Substitutions in a nanobody against a Hyphomicrobiales DNA primase

The target is DNA primase from Hyphomicrobiales, possibly a single domain of it: MTAPRRIAFQRIAEAAIQHADAIVTRWLPGGKREGSEWCALNPMRADGRKGSFKVNLKSGKWGDFATGDRGGDLIALAAYLHRLDQGEAAKKLADMLGIDAYE

The starting nanobody, numbered sequentially like the target, is: QVQLQESGGGLVQPGGSLRLSCAASGFTVSNYLMSWVRQAPGEGREWVSSIAPGSNNTYYADSVKGRFTIARDNVKNTLYLLMDSLKSDDTAVYYCARFDFGPLRDARNYWGQGTQVTVSS

Predicted complex (target, then binder):
């Protein structure tokens, strides 16, 4: 394999959602489960108010209704929380999950 | 020092069963997310199964659901993978791993040396 490899975004996102409870509760500690959603403080904001940040544990969709920040999967969440671009976040998430990052 | 040592691999015929073991030292397995990951020759790593810390929550890749069972013995500090209905596609080196889902910048996973499973007639 001598050409640049493509990052397996869909496979990584699917693997991440299989572990959503373990991942999301670790990244957003002190939250509360409400149905299929994890509700927590947004750690990217200094004000500390509860409940503005929500992650759906079945789909990986997330958002902060106070700021309008949002994303469609746990790769996007990783990028947001860790200030990474999407490719870097995907590669680090794949490593954390023990899978190859490339197609 | 964190150490993971797999055992129980071998040669088995299709439809057969094996039990893999992963003896852990340097930490308590029930405090961490523990996983099995496999790698076939010339292929990338494929996640197989995980068991959550402090709970009975277990997770399986679609390719092994209904055939494989992950288990933990907290007295022996040992992780297991019970493999039934084995297929040639299951041939791989199987690794035990401790995953850290903390901050991605500082995430550290620990891996065993692997144990070979070969499914062949």
């Amino acid at each position: 394999m001598t050409a640049p490899r493509r990052i397996a975004f869909q496979r990584i996102a699917e693997a991440a959602i299989q572990h959503a409870d373990a991942i999301v509760t670790r990244w957003l500690p002190g939250g509360k489960r409400e149905g299929s959603e994890w509700c927590a403080l947004n750690p990217m904001r200094a004000d500390g108010r509860k409940g503005s940040f929500k992650v759906n544990l079945k789909s990986g969709k997330w958002g902060d209704f106070a700021t309008g920040d949002r994303g469609g999967d746990l790769i996007a969440l990783a990028a947001y929380l860790h200030r990474l671009d999407q490719g870097e976040a995907a590669k680090k998430l794949a490593d954390m999950l023990g899978i190859d990052a490339y197609e | 020092q964190v150490q993971l040592q797999e055992s129980g691999g071998g040669l088995v015929q299709p439809g057969g069963s094996l039990r893999l073991s992963c003896a852990a030292s340097g930490f308590t397995v029930s405090n961490y997310l523990m996983s099995w990951v496999r790698q076939a020759p010339g292929e990338g790593r494929e996640w197989v199964s995980s068991i959550a810390p402090g709970s009975n929550n277990t997770y399986y890749a679609d390719s092994v659901k209904g055939r494989f069972t992950i288990a933990r013995d907290n007295v022996k500090n040992t992780l297991y993978l019970l493999m039934d209905s084995l297929k040639s596609d299951d041939t791989a080196v199987y690794y035990c791993a401790r995953f850290d889902f903390g901050p991605l910048r500082d995430a550290r996973n620990y891996w065993g040396q692997g144990t070979q499973v070969t499914v062949s007639s």

Every structure and binding effect here is computed rather than measured.

1. The p.Leu104Tyr, p.Asn109Ser variant of the binder is predicted to lose affinity. CDR3 gains a phenol ring and trades an amide for a small hydroxyl. Neither this variant nor the starting design docks reliably, so contacts cannot explain the loss. The starting design remains the baseline.

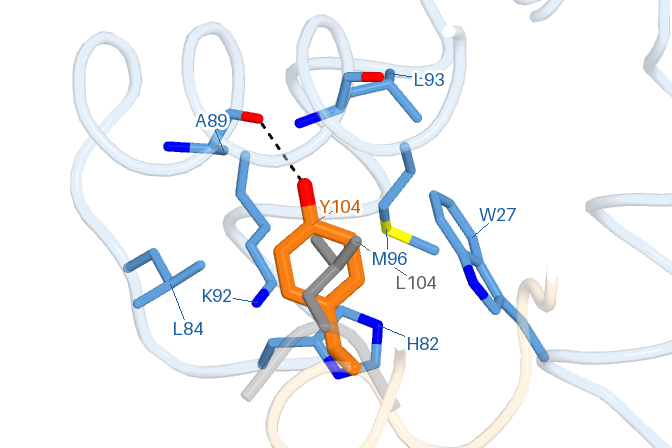
Binder p.Leu104Tyr, with the old side chain gray, the new one orange, and target residues including Trp27, His82 and Leu93 blue. Only one of the repeated predictions is pictured each time, with dashes for its possible hydrogen bonds; the discussion ignores those that don't recur across predictions.

2. With p.Ser50Asp and p.Asp100Asn present, the binder's hold is expected to loosen. The pair adds a negative charge to CDR2 and removes one from CDR3, but without a trustworthy pose neither can be tied to a target partner.

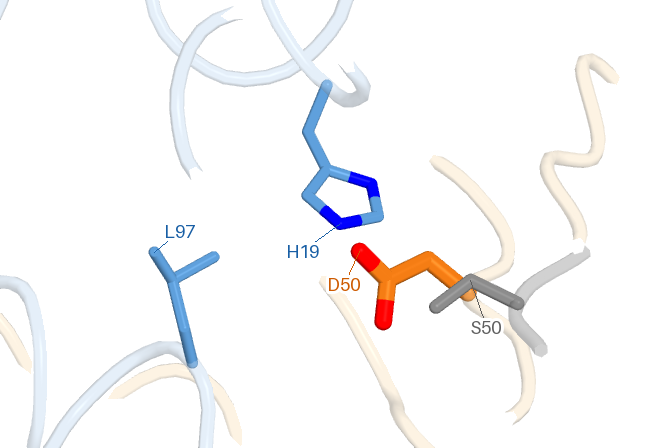
Binder p.Ser50Asp with target His19 and Leu97.

3. Together, p.Tyr59Asn and p.Gly102Trp are predicted to be unfavorable for binding. CDR2 loses a ring, while a flexible CDR3 glycine acquires a bulky indole. The binder's placement stays uncertain, and so does the cause.

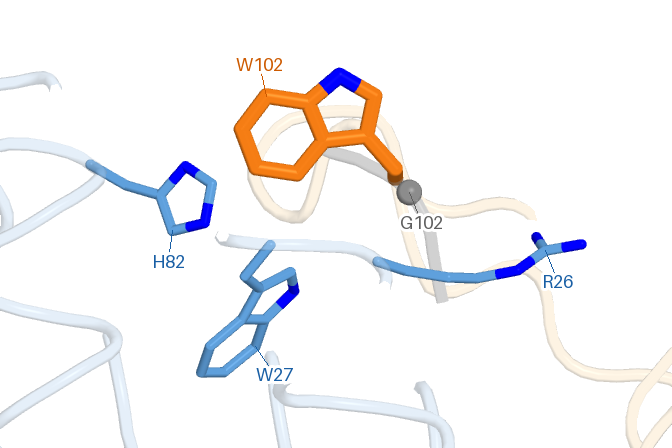
Binder p.Gly102Trp with target Arg26, Trp27 and His82.

4. Under p.Leu33Tyr and p.Gly102Tyr, the modeled interaction is disfavored. Aromatic side chains offer more surface to bury, yet these two, in CDR1 and CDR3, yield no dependable complex to interpret.

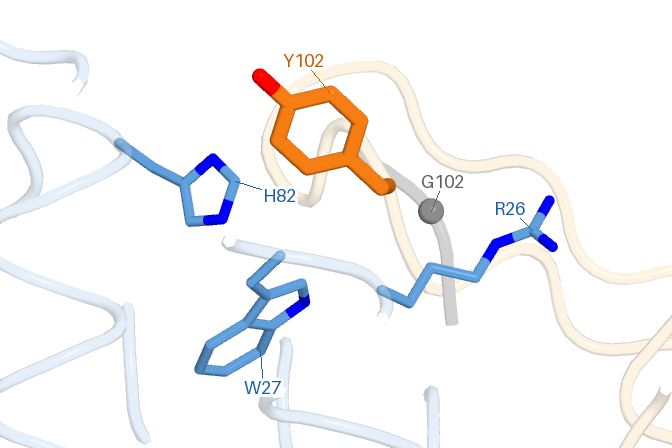
Binder p.Gly102Tyr with target Arg26, Trp27 and His82.

5. For p.Tyr59Ile with p.Asp100Arg, the computed verdict is roughly neutral for binding. A branched hydrocarbon in CDR2 and a charge reversal in CDR3 leave the docking unresolved, and the starting design stays.

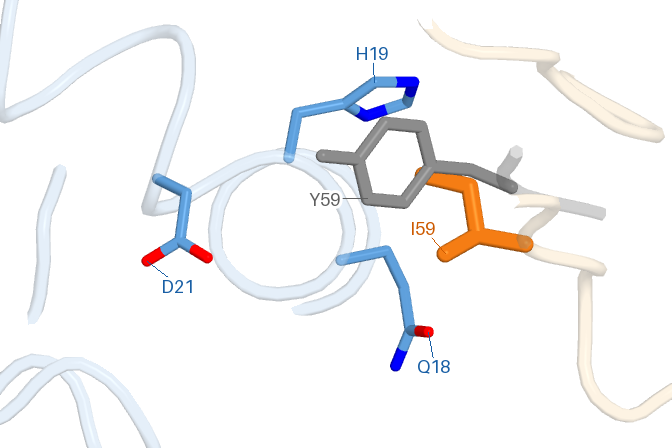
Binder p.Tyr59Ile with target Gln18, His19 and Asp21.

6. In the p.Asn31Asp, p.Phe99Leu, p.Phe101Met variant, predicted binding is stronger than in the baseline, and a credible pose appears. In CDR3, Leu99 rests on target Leu97. Met101 lies among the target's helical residues His19, Ala22, Ile23, Met96 and Leu97, its backbone hydrogen-bonding to target Trp27. Asp31, in CDR1, makes no lasting contact. Flexible side chains may fit this largely nonpolar patch better than rings, though no substitution is isolated. All three enter the baseline.

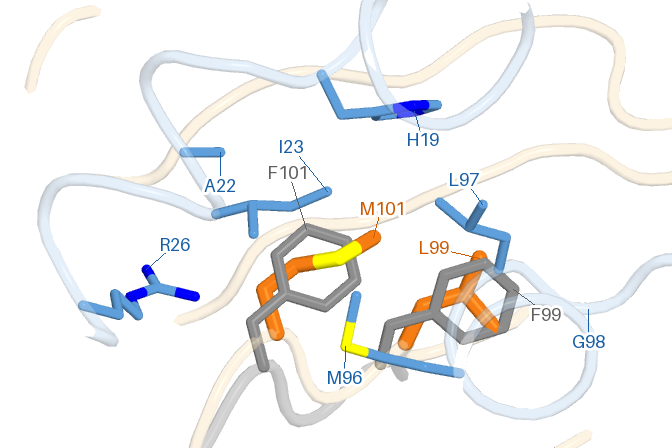
Binder p.Phe101Met and p.Phe99Leu with target His19, Ile23, Met96 and Leu97.

7. The p.Tyr59Asn, p.Asp100Ile variant loses a great deal of predicted affinity. In the baseline, Tyr59 hydrogen-bonds to target Asp21, while Asp100 only grazes target Met96. The variant no longer docks convincingly. Asparagine may be too short to reach the aspartate, although removing the CDR3 charge could matter too.

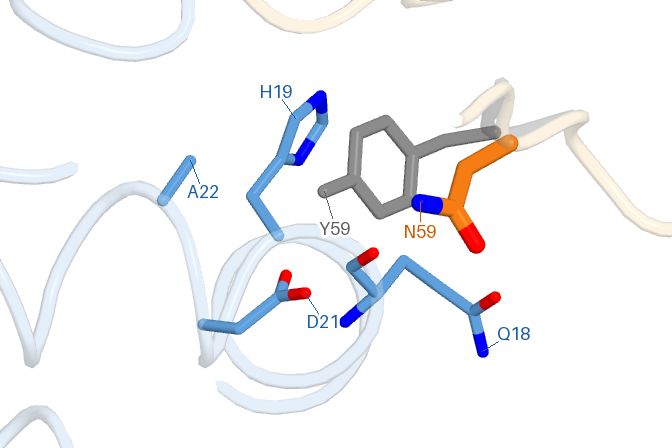
Binder p.Tyr59Asn, laid onto the earlier design's pose, with target His19 and Asp21.

8. With p.Leu33Phe, p.Leu99Phe and p.Met101Phe present, the hold is expected to loosen. Phe33 keeps target His19 and adds Ala22; Phe99 keeps target Leu97 and adds Gly98. Phe101 retains methionine's neighbors, but its backbone hydrogen bond moves from target Trp27 to Arg26. The rings touch more of the target, perhaps at the price of displacing CDR3.

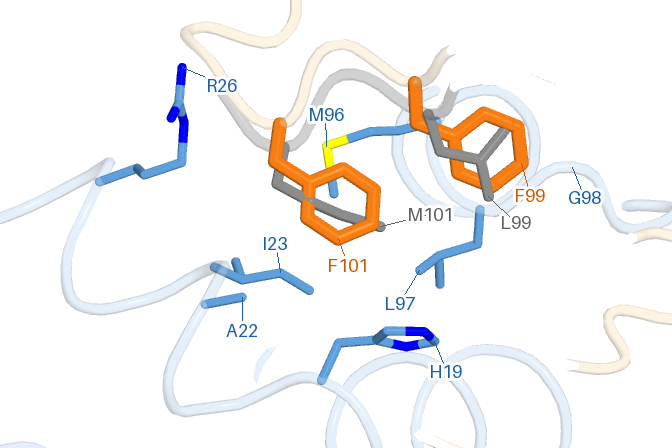
Binder p.Met101Phe and p.Leu99Phe with target Arg26, Leu97 and Gly98.

9. Combining p.Leu33Phe, p.Asn56Asp and p.Met101Phe is predicted to be unfavorable. Binder residue 33 shifts from target His19 to Ala22 and Arg26, and residue 56, in CDR2, has no stable partner either way. Phe101 loses target Ile23 and Leu97 and the backbone bond to Trp27, suggesting that a rigid ring settles here less well than methionine.

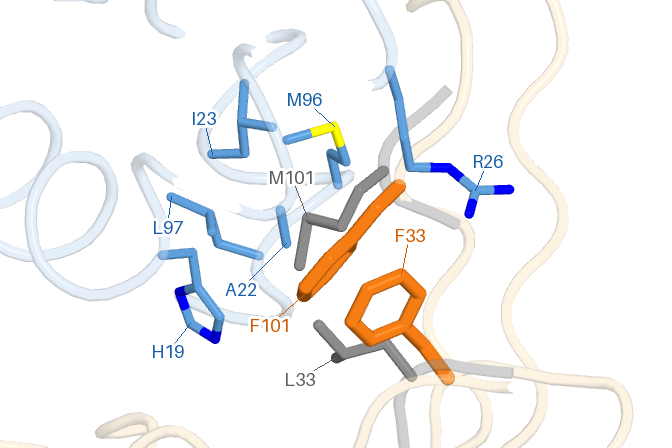
Binder p.Met101Phe and p.Leu33Phe with target His19, Ala22, Ile23 and Arg26.

10. Under p.Leu33Phe and p.Pro103Asn, the modeled interaction is strongly favored. Phe33 covers target His19 and Ala22, where leucine met only His19. Pro103 skimmed target Trp27 and His82, and Asn103 has no steady partner. Elsewhere, Tyr59 gains target His19, Leu104 gains target Ala78, and Arg105 hydrogen-bonds to the target's His82 backbone, though Gly102 loses its bond to target Trp27. Removing proline may let CDR3 resettle, but the two effects cannot be separated. Both substitutions carry forward.

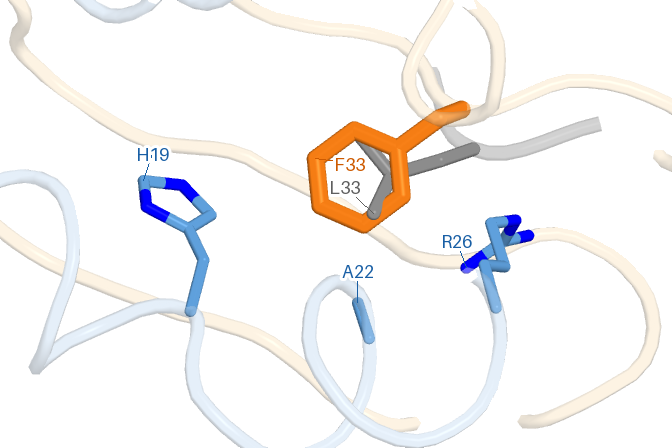
Binder p.Leu33Phe with target His19, Ala22 and Arg26.

11. For p.Ser50Thr with p.Asn57Arg, both in CDR2, the computed verdict is stabilizing. Thr50 keeps serine's hydrogen bond to target His19 and, with an extra methyl group, also leans against it. Arg57 forms a salt bridge with target Asp21, which asparagine scarcely reached. Either could account for the gain. Among other shifts, Gly102 regains its bond, Phe33 trades target His19 for Arg26, and Met101 and Leu104 leave target Met96. This becomes the baseline.

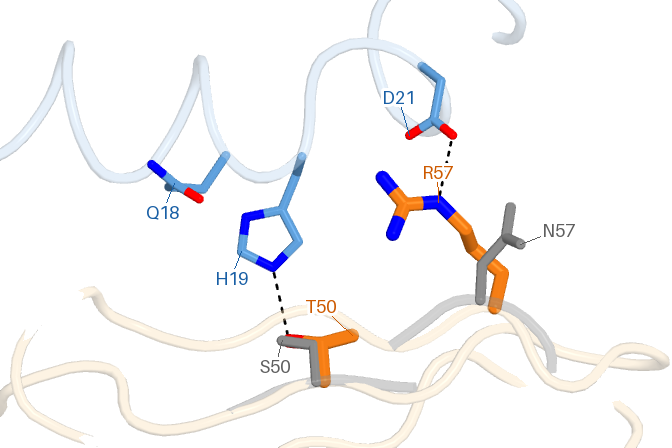
Binder p.Ser50Thr and p.Asn57Arg with target Gln18, His19 and Asp21.

12. In the p.Tyr59Leu, p.Gly102Val variant, predicted binding is far weaker than in the baseline. Leu59 still meets target His19 but loses tyrosine's packing and hydrogen bond with Asp21. Val102 merely brushes target Arg26 and Trp27, without glycine's backbone bond. Leucine has no hydroxyl to offer, and valine may resist a backbone shape that glycine allows.

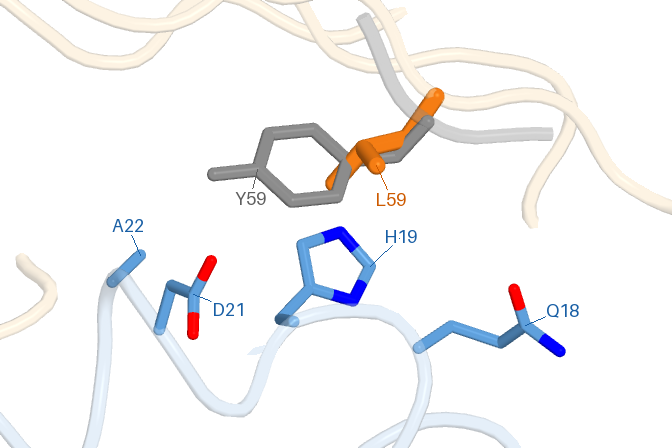
Binder p.Tyr59Leu with target His19 and Asp21.

13. The p.Asn103Trp, p.Asn109Val variant is predicted to lose affinity sharply. Asn103 hardly touched target Met96, whereas Trp103 lies against target Trp27 and His82. Meanwhile Arg105 loses target His82 and Leu104 loses target Ala78, so the indole may crowd its neighbors. Valine's nonpolar side chain also cannot replace Asn109's hydrogen bonds to the target backbone at Asp95 and Met96.

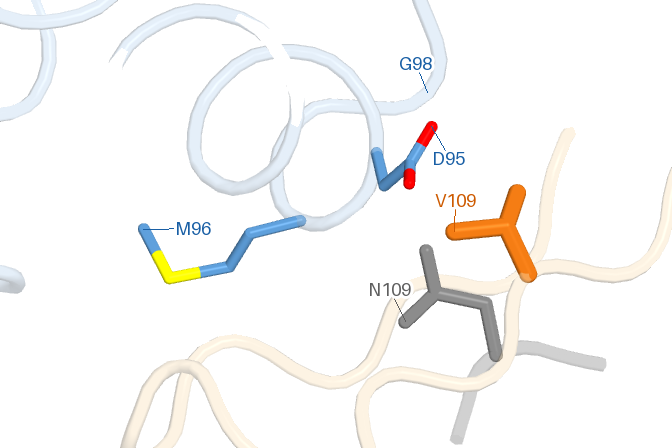
Binder p.Asn109Val with target Asp95, Met96 and Gly98.

14. With p.Leu104Asn and p.Arg105Lys present, the hold is expected to loosen greatly. Baseline Leu104 nestles among target Trp27, Ala78, His82, Lys92 and Leu93, and Arg105 both rests on target His82 and bonds to its backbone. The variant cannot be placed reliably. A polar amide probably suits that largely hydrophobic pocket poorly, and lysine may not reproduce arginine's geometry.

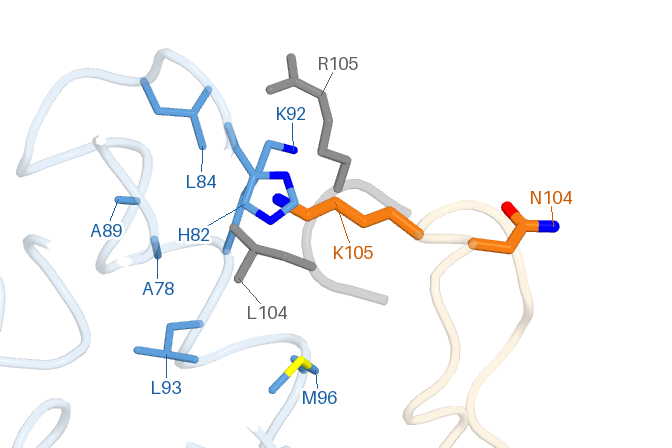
Binder p.Leu104Asn and p.Arg105Lys, laid onto the earlier design's pose, with target Ala78, His82 and Leu93.

15. Together, p.Phe33Trp and p.Tyr59Ala are predicted to be highly unfavorable. Trp33 keeps target Ala22 but loses Arg26. Ala59 gives up target His19 and Asp21 and only just reaches Gln18. Losing tyrosine's ring and hydroxyl is a plausible cause, though the larger ring at binder position 33 may contribute.

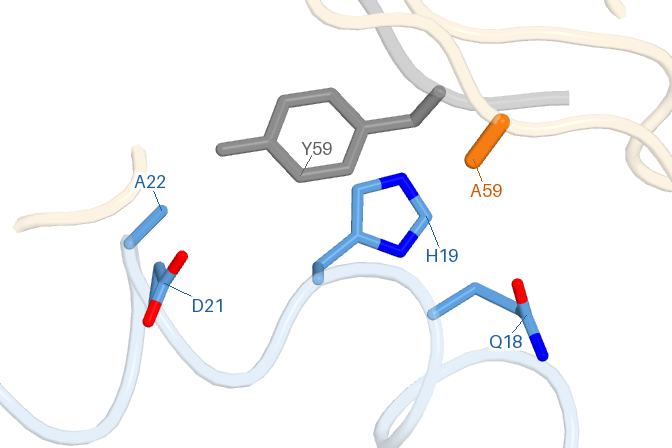
Binder p.Tyr59Ala with target Gln18, His19 and Asp21.

16. Under p.Leu104Tyr and p.Ala107Val, the modeled interaction is disfavored. Tyr104 keeps leucine's partners, adds target Leu84, and hydrogen-bonds to the target backbone at Ala89 and Leu93. Val107 sits on target Met96, as alanine did. However, Gly102 loses its bond to target Trp27, and Arg105 its packing against target His82. The added bulk may unseat neighboring parts of CDR3.

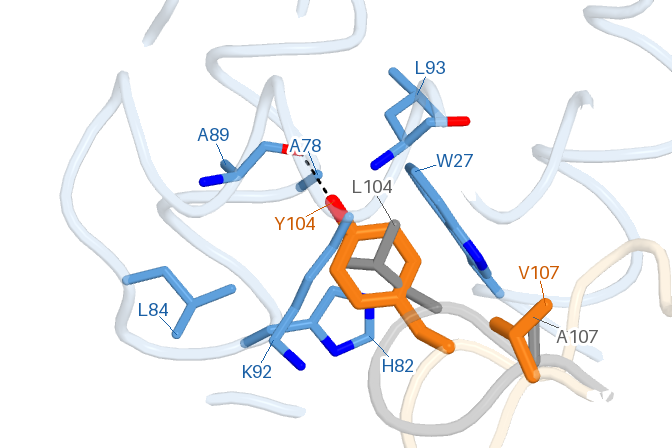
Binder p.Leu104Tyr and p.Ala107Val with target Trp27, His82, Ala89 and Leu93.

The best design overall comes from trial 11 and is predicted to bind far better than the start. It carries p.Asn31Asp, p.Leu33Phe, p.Ser50Thr, p.Asn57Arg, p.Phe99Leu, p.Phe101Met and p.Pro103Asn: QVQLQESGGGLVQPGGSLRLSCAASGFTVSDYFMSWVRQAPGEGREWVSTIAPGSNRTYYADSVKGRFTIARDNVKNTLYLLMDSLKSDDTAVYYCARLDMGNLRDARNYWGQGTQVTVSS

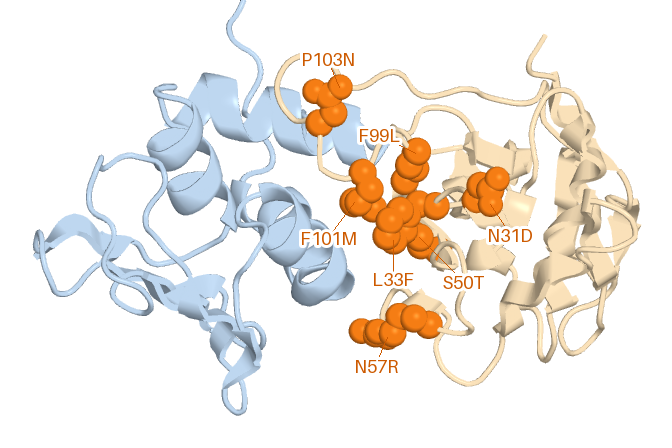
The final complex, with the target pale blue, the binder pale orange, and side chains that differ from the start as orange spheres.

Because substitutions always come in groups here, preferences at single positions are inferences. The predictions favor a CDR3 that meets the target's helices with nonaromatic, hydrophobic side chains: Leu99 and Met101 at the patch around target Leu97, and Leu104 in the pocket lined by target Trp27, Ala78 and Leu93. Hydrogen bonds frame these contacts, from Gly102 to target Trp27 and from Arg105 and Asn109 to the target backbone.

Around target His19 and Asp21, they favor a small hydroxyl-bearing Thr50, a positive Arg57, and the ring and hydroxyl of Tyr59, with Phe33 over target Ala22 and Arg26. The binder's framework residues Arg45, Trp47, Lys65 and Trp111 also make contact but remain untested.

The predictions argue against replacing binder Tyr59, Gly102 or Asn109, against rings at 99, 101 and 103, and against either a small polar or a larger aromatic residue at 104. Extra contacts from a bulky side chain tend not to improve modeled binding when the neighboring residues lose theirs.